# Nanobody mutations against an Actinomycetota DUF3145 protein

The target was a DUF3145 domain-containing protein from Actinomycetota, or possibly one domain of it.

Target sequence: MQRLVTPSAQLSVRGLLTIHSAPSALRRHIDWAIQNIVGADAALNWLPQPMLVGTFKAKCQFNGRQGFGAEIASTLRSWHYLNFEVQEAHENGGELFRFTPELGLHRAVTDLSGGVLLSEFVINKVMQKAFDEDSMREGFALAMGTAWDSQLEKFRGAGMAETARLHAI

Starting nanobody, numbered sequentially: EVQLVESGGGLVQPGRSLTLSCAASGFDFDDFRSGWYRQAPGKQRELVAAISFVYEQYADSVKGRFTISRDNAKNSIYLQMNSLRPEDTALYYCARRLFGGSVTDAVWGQGTQVTVSS

This is the structural model for those sequences.
């Protein structure tokens, strides 16, 4: 009897979920939520997050149709104290999602290099609301997601030149 | 501290190959869009190839000849350069870039020289 292996070359989307911090009690809930979205084979390998003692970090690869990243982000954002990001790419570009408790969820469309794209509509909204150079720079930082990068950087280099950072919520 | 260390540059004849390596410390490549850039004398720095966990991109001038890759166990990225041409002569830089970040947020290595000459 022939056994056929269906190659994953027909999948058009590759993705990565990075959870930078989650409370210990949420780990199983997150495991279940991710498995319900992307499949029972999804695995999160939880490790302690040294930059926020008592929390845990994990990464999870996923493949599938466009939209898994958005569904993951939409589901996880209901847990207000998470810090996470999702990368999703396909042959024509991609999406980024970044979440922090202070800023909430940011969604960006990307080109094939992972560069954030801003539509004319978004650019005009930033320019319309700005009243000086500082407010314009802040508006573009929010639109591009740079403000989220500023808050997430401490987790992305966990183990580097750390001083304890305690943030009770 | 965040550091990037390039190696593997040198003098090579046209049509030959080189492999550049970039080892990172202080951060995980998975969380960034990282890549190789080059700067020829009198020109601006240009993207050669970029990699993240989910995608790879190449400049049109190197497609089919150069391949970027990543080794997470060594926290390194590589650039395999085949069929080298004199116009590939440049100082090659490894960079860590943020998604959506300013160019001023990039972390650069010191560069490794590649010279293609007969």
């Amino acid at each position: 009897m022939q056994r056929l292996v269906t190659p994953s070359a027909q999948l058009s989307v590759r993705g990565l979920l990075t959870i930078h911090s989650a409370p210990s009690a949420l780990r199983r809930h997150i495991d279940w939520a991710i498995q319900n979205i992307v499949g029972a084979d999804a695995a999160l390998n939880w490790l302690p997050q040294p930059m926020l003692v008592g929390t845990f970090k994990a990464k999870c690869q996923f493949n599938g149709r466009q939209g898994f990243g958005a569904e993951i982000a939409s589901t996880l954002r209901s847990w207000h104290y998470l810090n996470f990001e999702v990368q999703e790419a396909h042959e024509n570009g991609g999406e980024l999602f970044r979440f922090t408790p202070e800023l909430g969820l940011h969604r960006a469309v990307t080109d094939l290099s992972g560069g954030v794209l801003l539509s004319e509509f978004v650019i005009n909204k930033v320019m319309q609301k700005a009243f000086d150079e500082d407010s314009m720079r802040e508006g573009f930082a929010l639109a591009m997601g740079t403000a989220w990068d500023s808050q997430l950087e401490k987790f992305r280099g966990a183990g580097m030149a750390e001083t304890a950072r305690l943030h009770a919520i | 501290e965040v550091q990037l260390v390039e190696s593997g540059g040198g003098l090579v004849q046209p049509g030959r190959s080189l492999t550049l390596s970039c080892a990172a410390s202080g951060f995980d490549f998975d969380d960034f869009r990282s890549g190789w850039y080059r700067q020829a004398p009198g020109k601006q720095r240009e993207l050669v190839a970029a990699i993240s966990f989910v995608y790879e991109q190449y400049a049109d001038s190197v497609k089919g000849r150069f391949t970027i890759s990543r080794d997470n166990a060594k926290n390194s990225i590589y650039l395999q350069m085949n069929s080298l041409r004199p116009e590939d002569t440049a100082l090659y830089y490894c960079a860590r870039r943020l998604f959506g970040g300013s160019v001023t947020d990039a972390v650069w290595g010191q560069g490794t020289q590649v010279t293609v000459s007969s």

All structures and binding changes described here were computed predictions rather than measurements.

1. Incorporating Tyr55Lys into the starting nanobody was predicted to reduce affinity. In CDR2, Tyr55 had rested against target Ala89, Leu112, Ser113 and Gly114. The variant could not be placed reliably, but a charged side chain may have been a poor match for this uncharged patch. The starting design remained the parent.

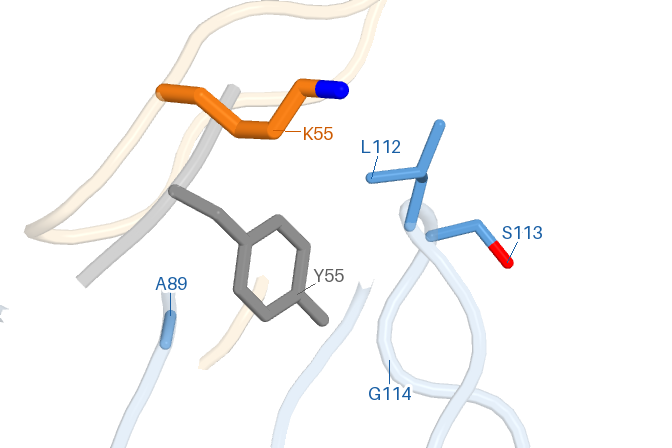
Tyr55Lys beside target Ala89 and Leu112 to Gly114, with the old side chain gray, the new one orange and target residues blue. Only one of the repeated predictions is pictured each time, with dashes for its possible hydrogen bonds; the discussion ignores those that don't recur across predictions.

2. The complex bearing Phe32Tyr + Gly101Thr was modelled as looser than the parent's. Phe32 in CDR1 had leaned on target Arg156, while Gly101 in CDR3 only grazed target Thr146. No dependable pose emerged to show which mutation was responsible, and both were dropped.

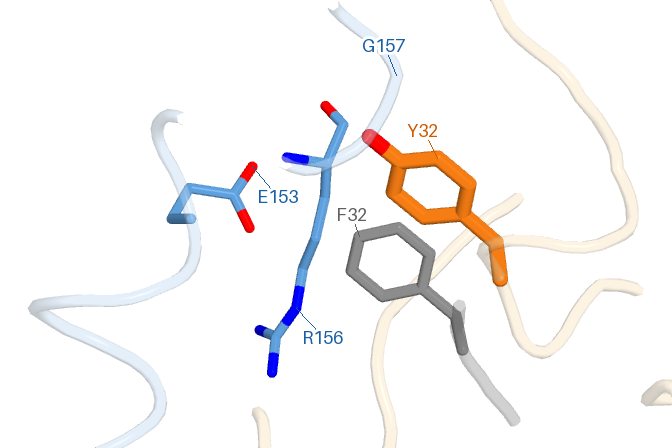
Phe32Tyr near target Glu153, Arg156 and Gly157.

3. As a result of Phe53Tyr + Phe99Tyr + Gly100Arg, predicted affinity fell sharply. Phe53 had contacted target Leu16 and Gln61, and Phe99 target Gln87, Leu96 and Gly114. The backbones of Phe99 and Gly100 had hydrogen-bonded to target Arg98 and Thr146, respectively. Extra bulk and polarity may have disturbed this fit, though the variant's placement was uncertain. The parent was kept.

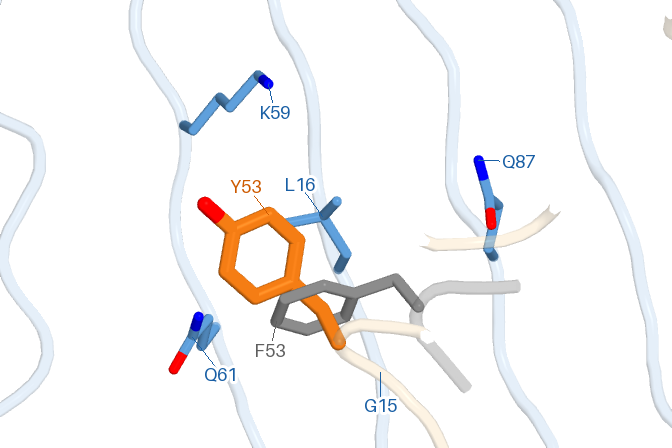
Phe53Tyr near target Leu16, Gln61 and Gln87.

4. The Tyr55Thr + Phe99Met variant showed better predicted binding and became the parent. Thr55 only brushed the patch that tyrosine had covered. Met99 still lay against target Gln87 and Leu96, without the Gly114 contact or the backbone bond to target Arg98. Flexible methionine may have fitted more comfortably, but the reduced contacts did not explain the gain.

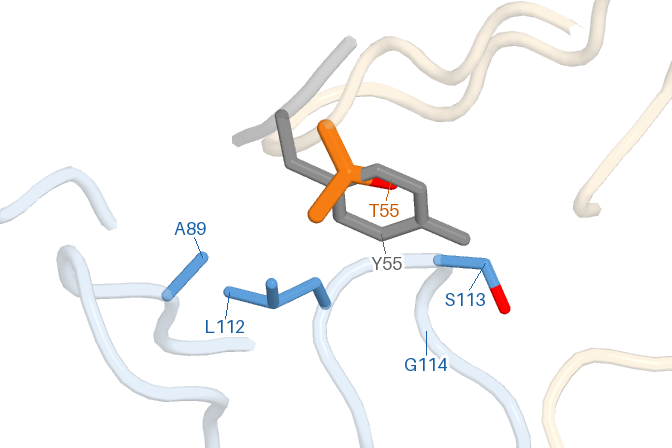
Tyr55Thr beside target Ala89 and Leu112 to Gly114.

5. Adding Val54Tyr + Gly101Asn was predicted to reduce affinity greatly, and neither was kept. Val54 had nestled among target Arg14, Gly15, Gln87 and Ala89, while Gly101 had skimmed target Met144 and Asp149. Tyrosine was perhaps too large for the valine's site, although there was no trustworthy pose to confirm this.

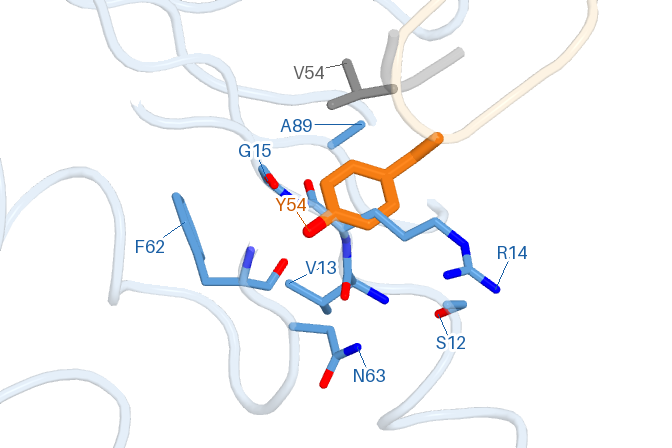
Val54Tyr, overlaid on the parent's pose, near target Arg14, Gly15 and Ala89.

6. With Arg33Tyr + Thr55Tyr, the complex was expected to be much looser than with the parent. Arg33 in CDR1 had pressed against target Gly114, in the loop that Thr55 lightly touched. Two aromatic rings may have crowded that loop, but the new contacts could not be established. The parent stood.

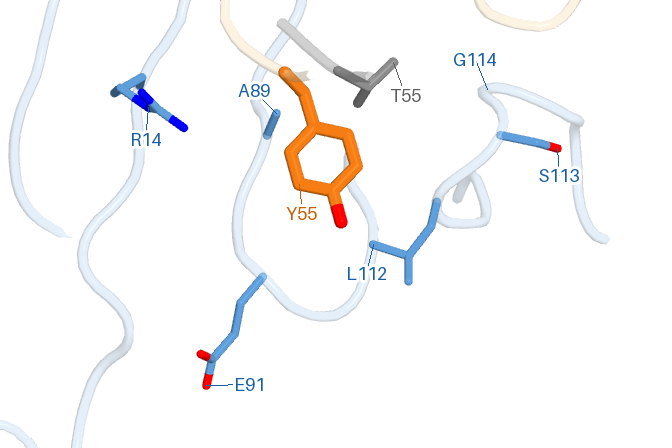
Thr55Tyr near target Ala89 and Leu112 to Gly114.

7. Following Gln57His, computed affinity increased. Gln57 in CDR2 had touched and hydrogen-bonded to target Ser113. Histidine gave up that bond but lay against both Leu112 and Ser113, suggesting that a flat ring covered this target loop better. The binder's Gly100 also gained a backbone hydrogen bond to target Asp149. His57 was carried forward.

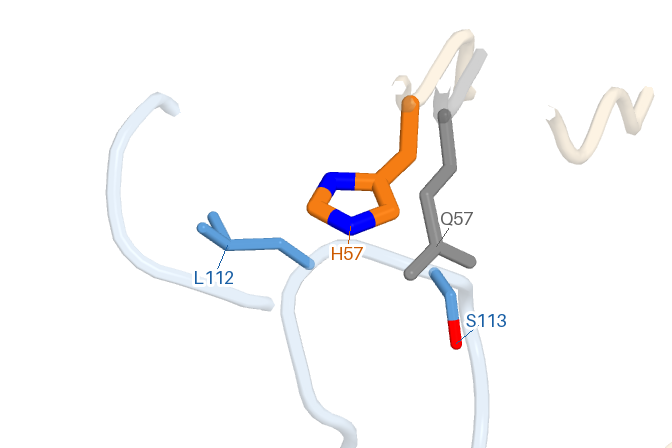
Gln57His beside target Leu112 and Ser113.

8. The Ala50Ser + Phe53Thr + Leu98Arg variant was predicted to bind better and became the parent. Thr53 retained the contacts with target Leu16 and Gln61 and added a backbone hydrogen bond to target Arg14. Like leucine, the binder's Arg98 lay against target Asp149, but it also formed salt bridges with target Glu153 and Glu162, despite nearing the positive Arg156. Ser50 touched target Ser113 less than alanine had.

The pose shifted, with binder Arg33 bonding to the Ser113 backbone. The binder lost bonds from Asp28, Arg96 and Gly100 to target Arg156, Glu153 and Asp149, respectively. The new polar contacts plausibly outweighed these losses, though no single mutation could be credited.

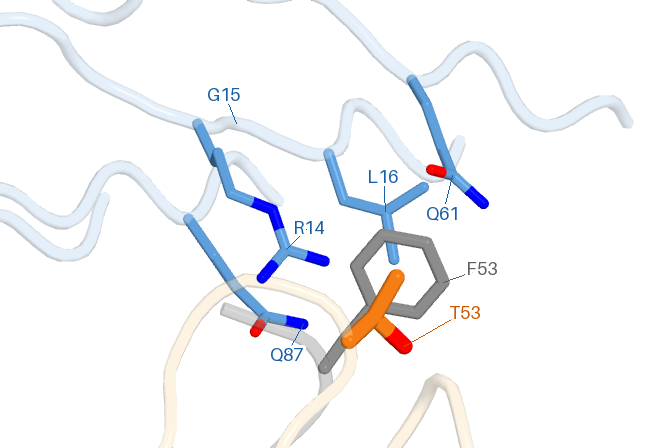
Phe53Thr near target Arg14, Leu16 and Gln61.

9. Incorporating Phe32Tyr + Thr53Phe + Arg98Pro lowered predicted affinity substantially, so the parent was retained. Tyr32 added a hydrogen bond to target Glu153, and Phe53 matched threonine's contacts. Pro98 lost arginine's salt bridges and scarcely reached target Asp149. In the shifted pose, binder Arg96 regained its bridge to Glu153, but Arg33 left target Ser113. Proline may have distorted CDR3, although it was not tested alone.

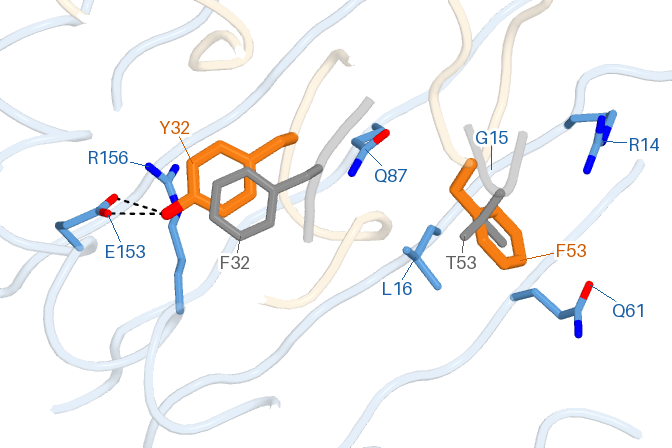
Thr53Phe and Phe32Tyr with target Leu16, Gln61, Glu153 and Arg156.

10. The complex bearing Asp31Gln + Arg98His was modelled as tighter than the parent's, and both mutations were adopted. Asp31 had sat close to the similarly negative target Glu85. Neutral Gln31 hydrogen-bonded to target Thr18, reached His20 and stayed against Arg156. His98 kept contact with target Asp149 and traded the salt bridges for a hydrogen bond to Glu153. Both changes may have eased charge repulsion. Binder Asp28 also recovered its backbone bond to target Arg156, while Gly100 lost one to target Gly114.

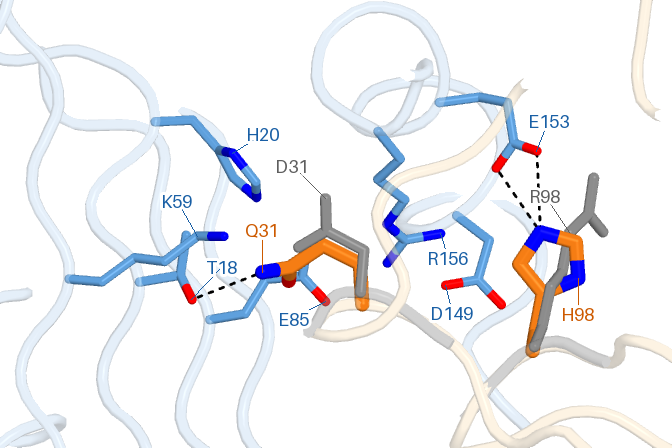
Asp31Gln and Arg98His with target Thr18, His20, Glu85, Asp149 and Glu153.

11. As a result of Asp30Trp + Gln31Glu + Thr55Gln, expected affinity dropped steeply. Trp30 touched target Lys59 and Gln61 but could not keep aspartate's salt bridge to Lys59, and binder Asp28 lost its own as the pose moved. Glu31 paired with that lysine instead, leaving target Thr18 and His20. Gln55 stayed on target Ala89. The rearranged CDR1 contacts were a plausible cause, and the parent was kept.

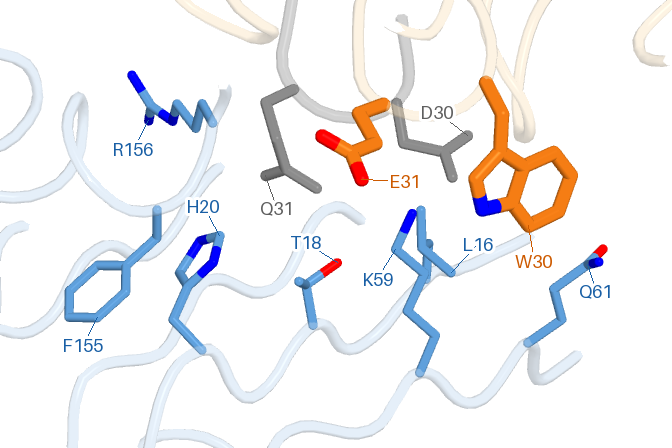
Gln31Glu and Asp30Trp with target Thr18, His20, Lys59 and Gln61.

12. The Thr55Pro variant showed far poorer predicted binding and was discarded. Proline still met target Ala89, but Val54 no longer packed against target Gln87, nor His98 against target Glu153. Its rigid backbone may have strained the CDR2 turn.

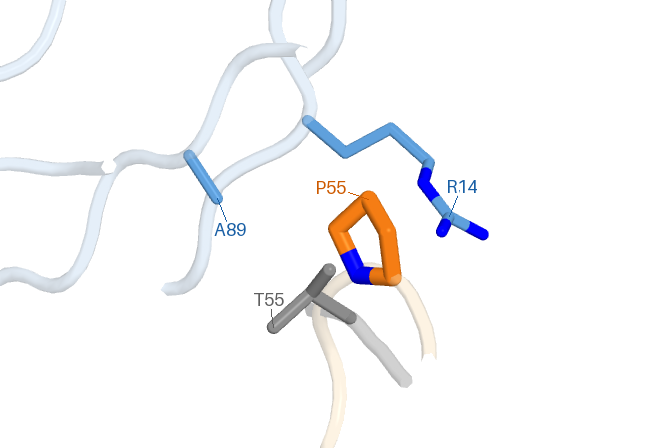
Thr55Pro near target Arg14 and Ala89.

13. Introducing Gly26Ile + Phe27Ile was predicted to cut affinity severely. Both original CDR1 residues had only skirted the target loop around Gly157 and Ala158. Ile26 remained marginal, and Ile27 made no consistent contact. Asp28 lost its backbone bond to target Arg156, and His98 switched from target Glu153 to Arg156. The original pair may have supported CDR1's shape, and it was retained.

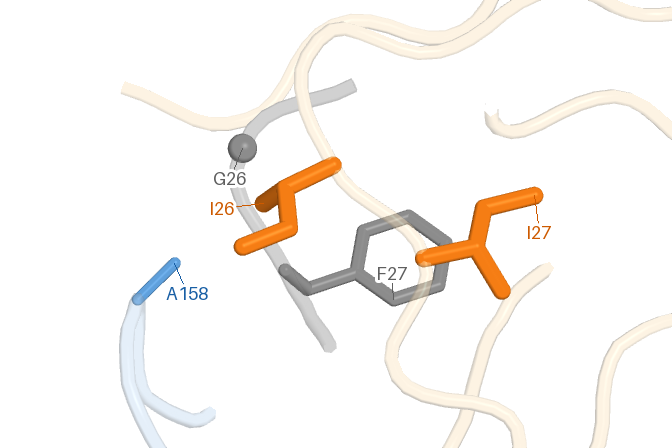
Gly26Ile and Phe27Ile near target Ala158, with the parent overlaid on the new pose.

14. With Glu56Tyr + His98Ala, the modelled complex was looser than the parent's. Tyr56 forfeited glutamate's salt bridge to target Arg14 and only grazed target Leu112. Ala98 lost the hydrogen bond to target Glu153 and most of the contact with Asp149. Either loss could have mattered, and neither mutation was kept.

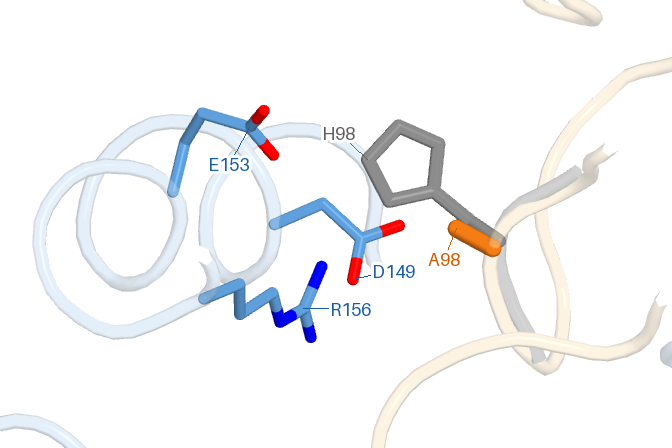
His98Ala near target Asp149, Glu153 and Arg156.

15. Following Thr55Tyr + His98Ala, computed affinity decreased, leaving the parent unchanged. Tyr55 exchanged target Ala89 for Ser113 and Gly114, hydrogen-bonding to the Ser113 backbone. Ala98 again fell short of target Glu153. This repeated loss pointed toward a role for His98, without isolating it.

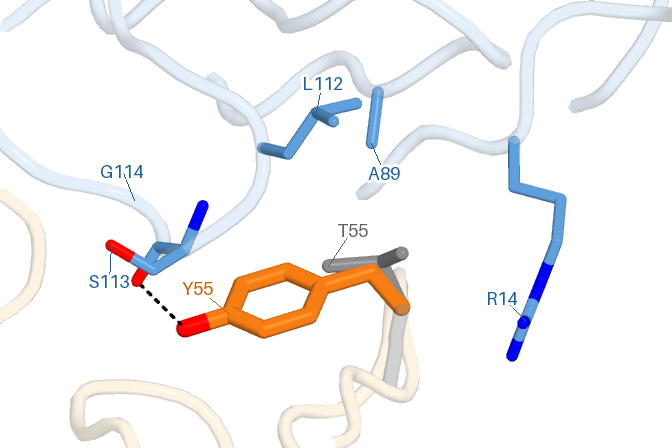
Thr55Tyr near target Ala89, Ser113 and Gly114.

16. The Arg33Asn variant showed poorer predicted binding and was not adopted. Asn33 kept arginine's contact with target Ser113 and bonded to its backbone, while CDR3 gained contacts with the same loop. However, binder Thr55, His57 and His98 lost packing against target Ala89, Ser113 and Glu153, respectively. The added hydrogen bonds apparently did not compensate.

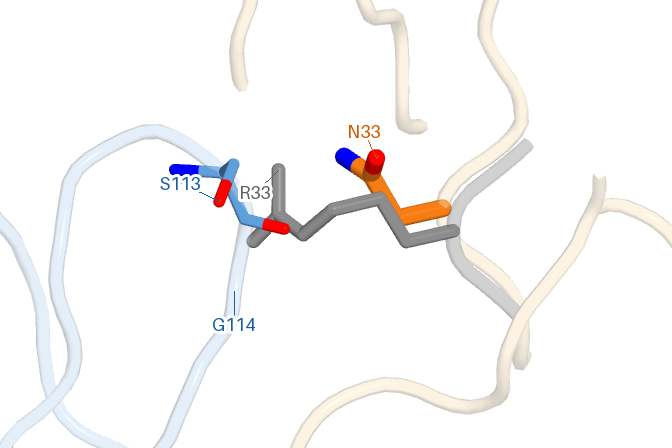
Arg33Asn beside target Ser113 and Gly114.

The best design came from trial 10 and carried Asp31Gln + Ala50Ser + Phe53Thr + Tyr55Thr + Gln57His + Leu98His + Phe99Met. It had a confidently modelled interface and was predicted to bind far better than the start.

Final sequence: EVQLVESGGGLVQPGRSLTLSCAASGFDFDQFRSGWYRQAPGKQRELVASISTVTEHYADSVKGRFTISRDNAKNSIYLQMNSLRPEDTALYYCARRHMGGSVTDAVWGQGTQVTVSS

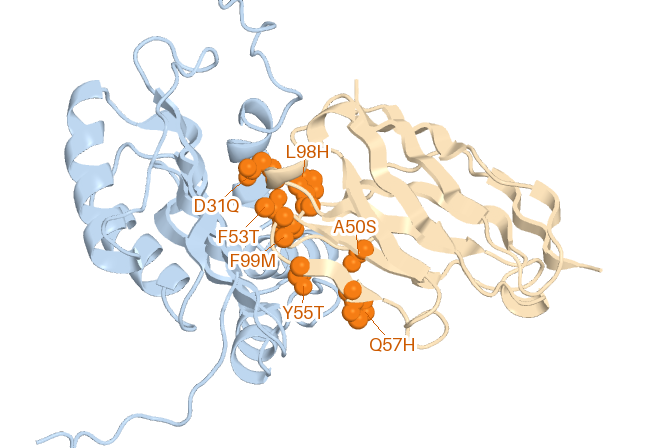
The final complex, with the target pale blue, the binder pale orange and the mutated side chains as orange spheres.

In CDR1, the predictions favored acidic residues at 28 and 30 facing target Lys59, a neutral amide at 31 beside target Thr18, Phe32 against target Arg156, and Arg33 against target Ser113. In CDR2, they favored compact residues at 53 to 55 along the target's strands, Glu56 opposite target Arg14, and His57 on target Leu112 and Ser113. In CDR3, they favored a hydrogen-bonding His98 at target Asp149 and Glu153, and a hydrophobic Met99 on target Gln87 and Leu96. Only positions 33, 55 and 57 were changed alone, so the other preferences were less certain.

The predictions disfavored lysine or proline at binder position 55 and asparagine at 33. They also went against combinations that enlarged Val54 or the CDR3 glycines, replaced Gly26 and Phe27, removed the charge at 30 or 56, or put alanine or proline at 98.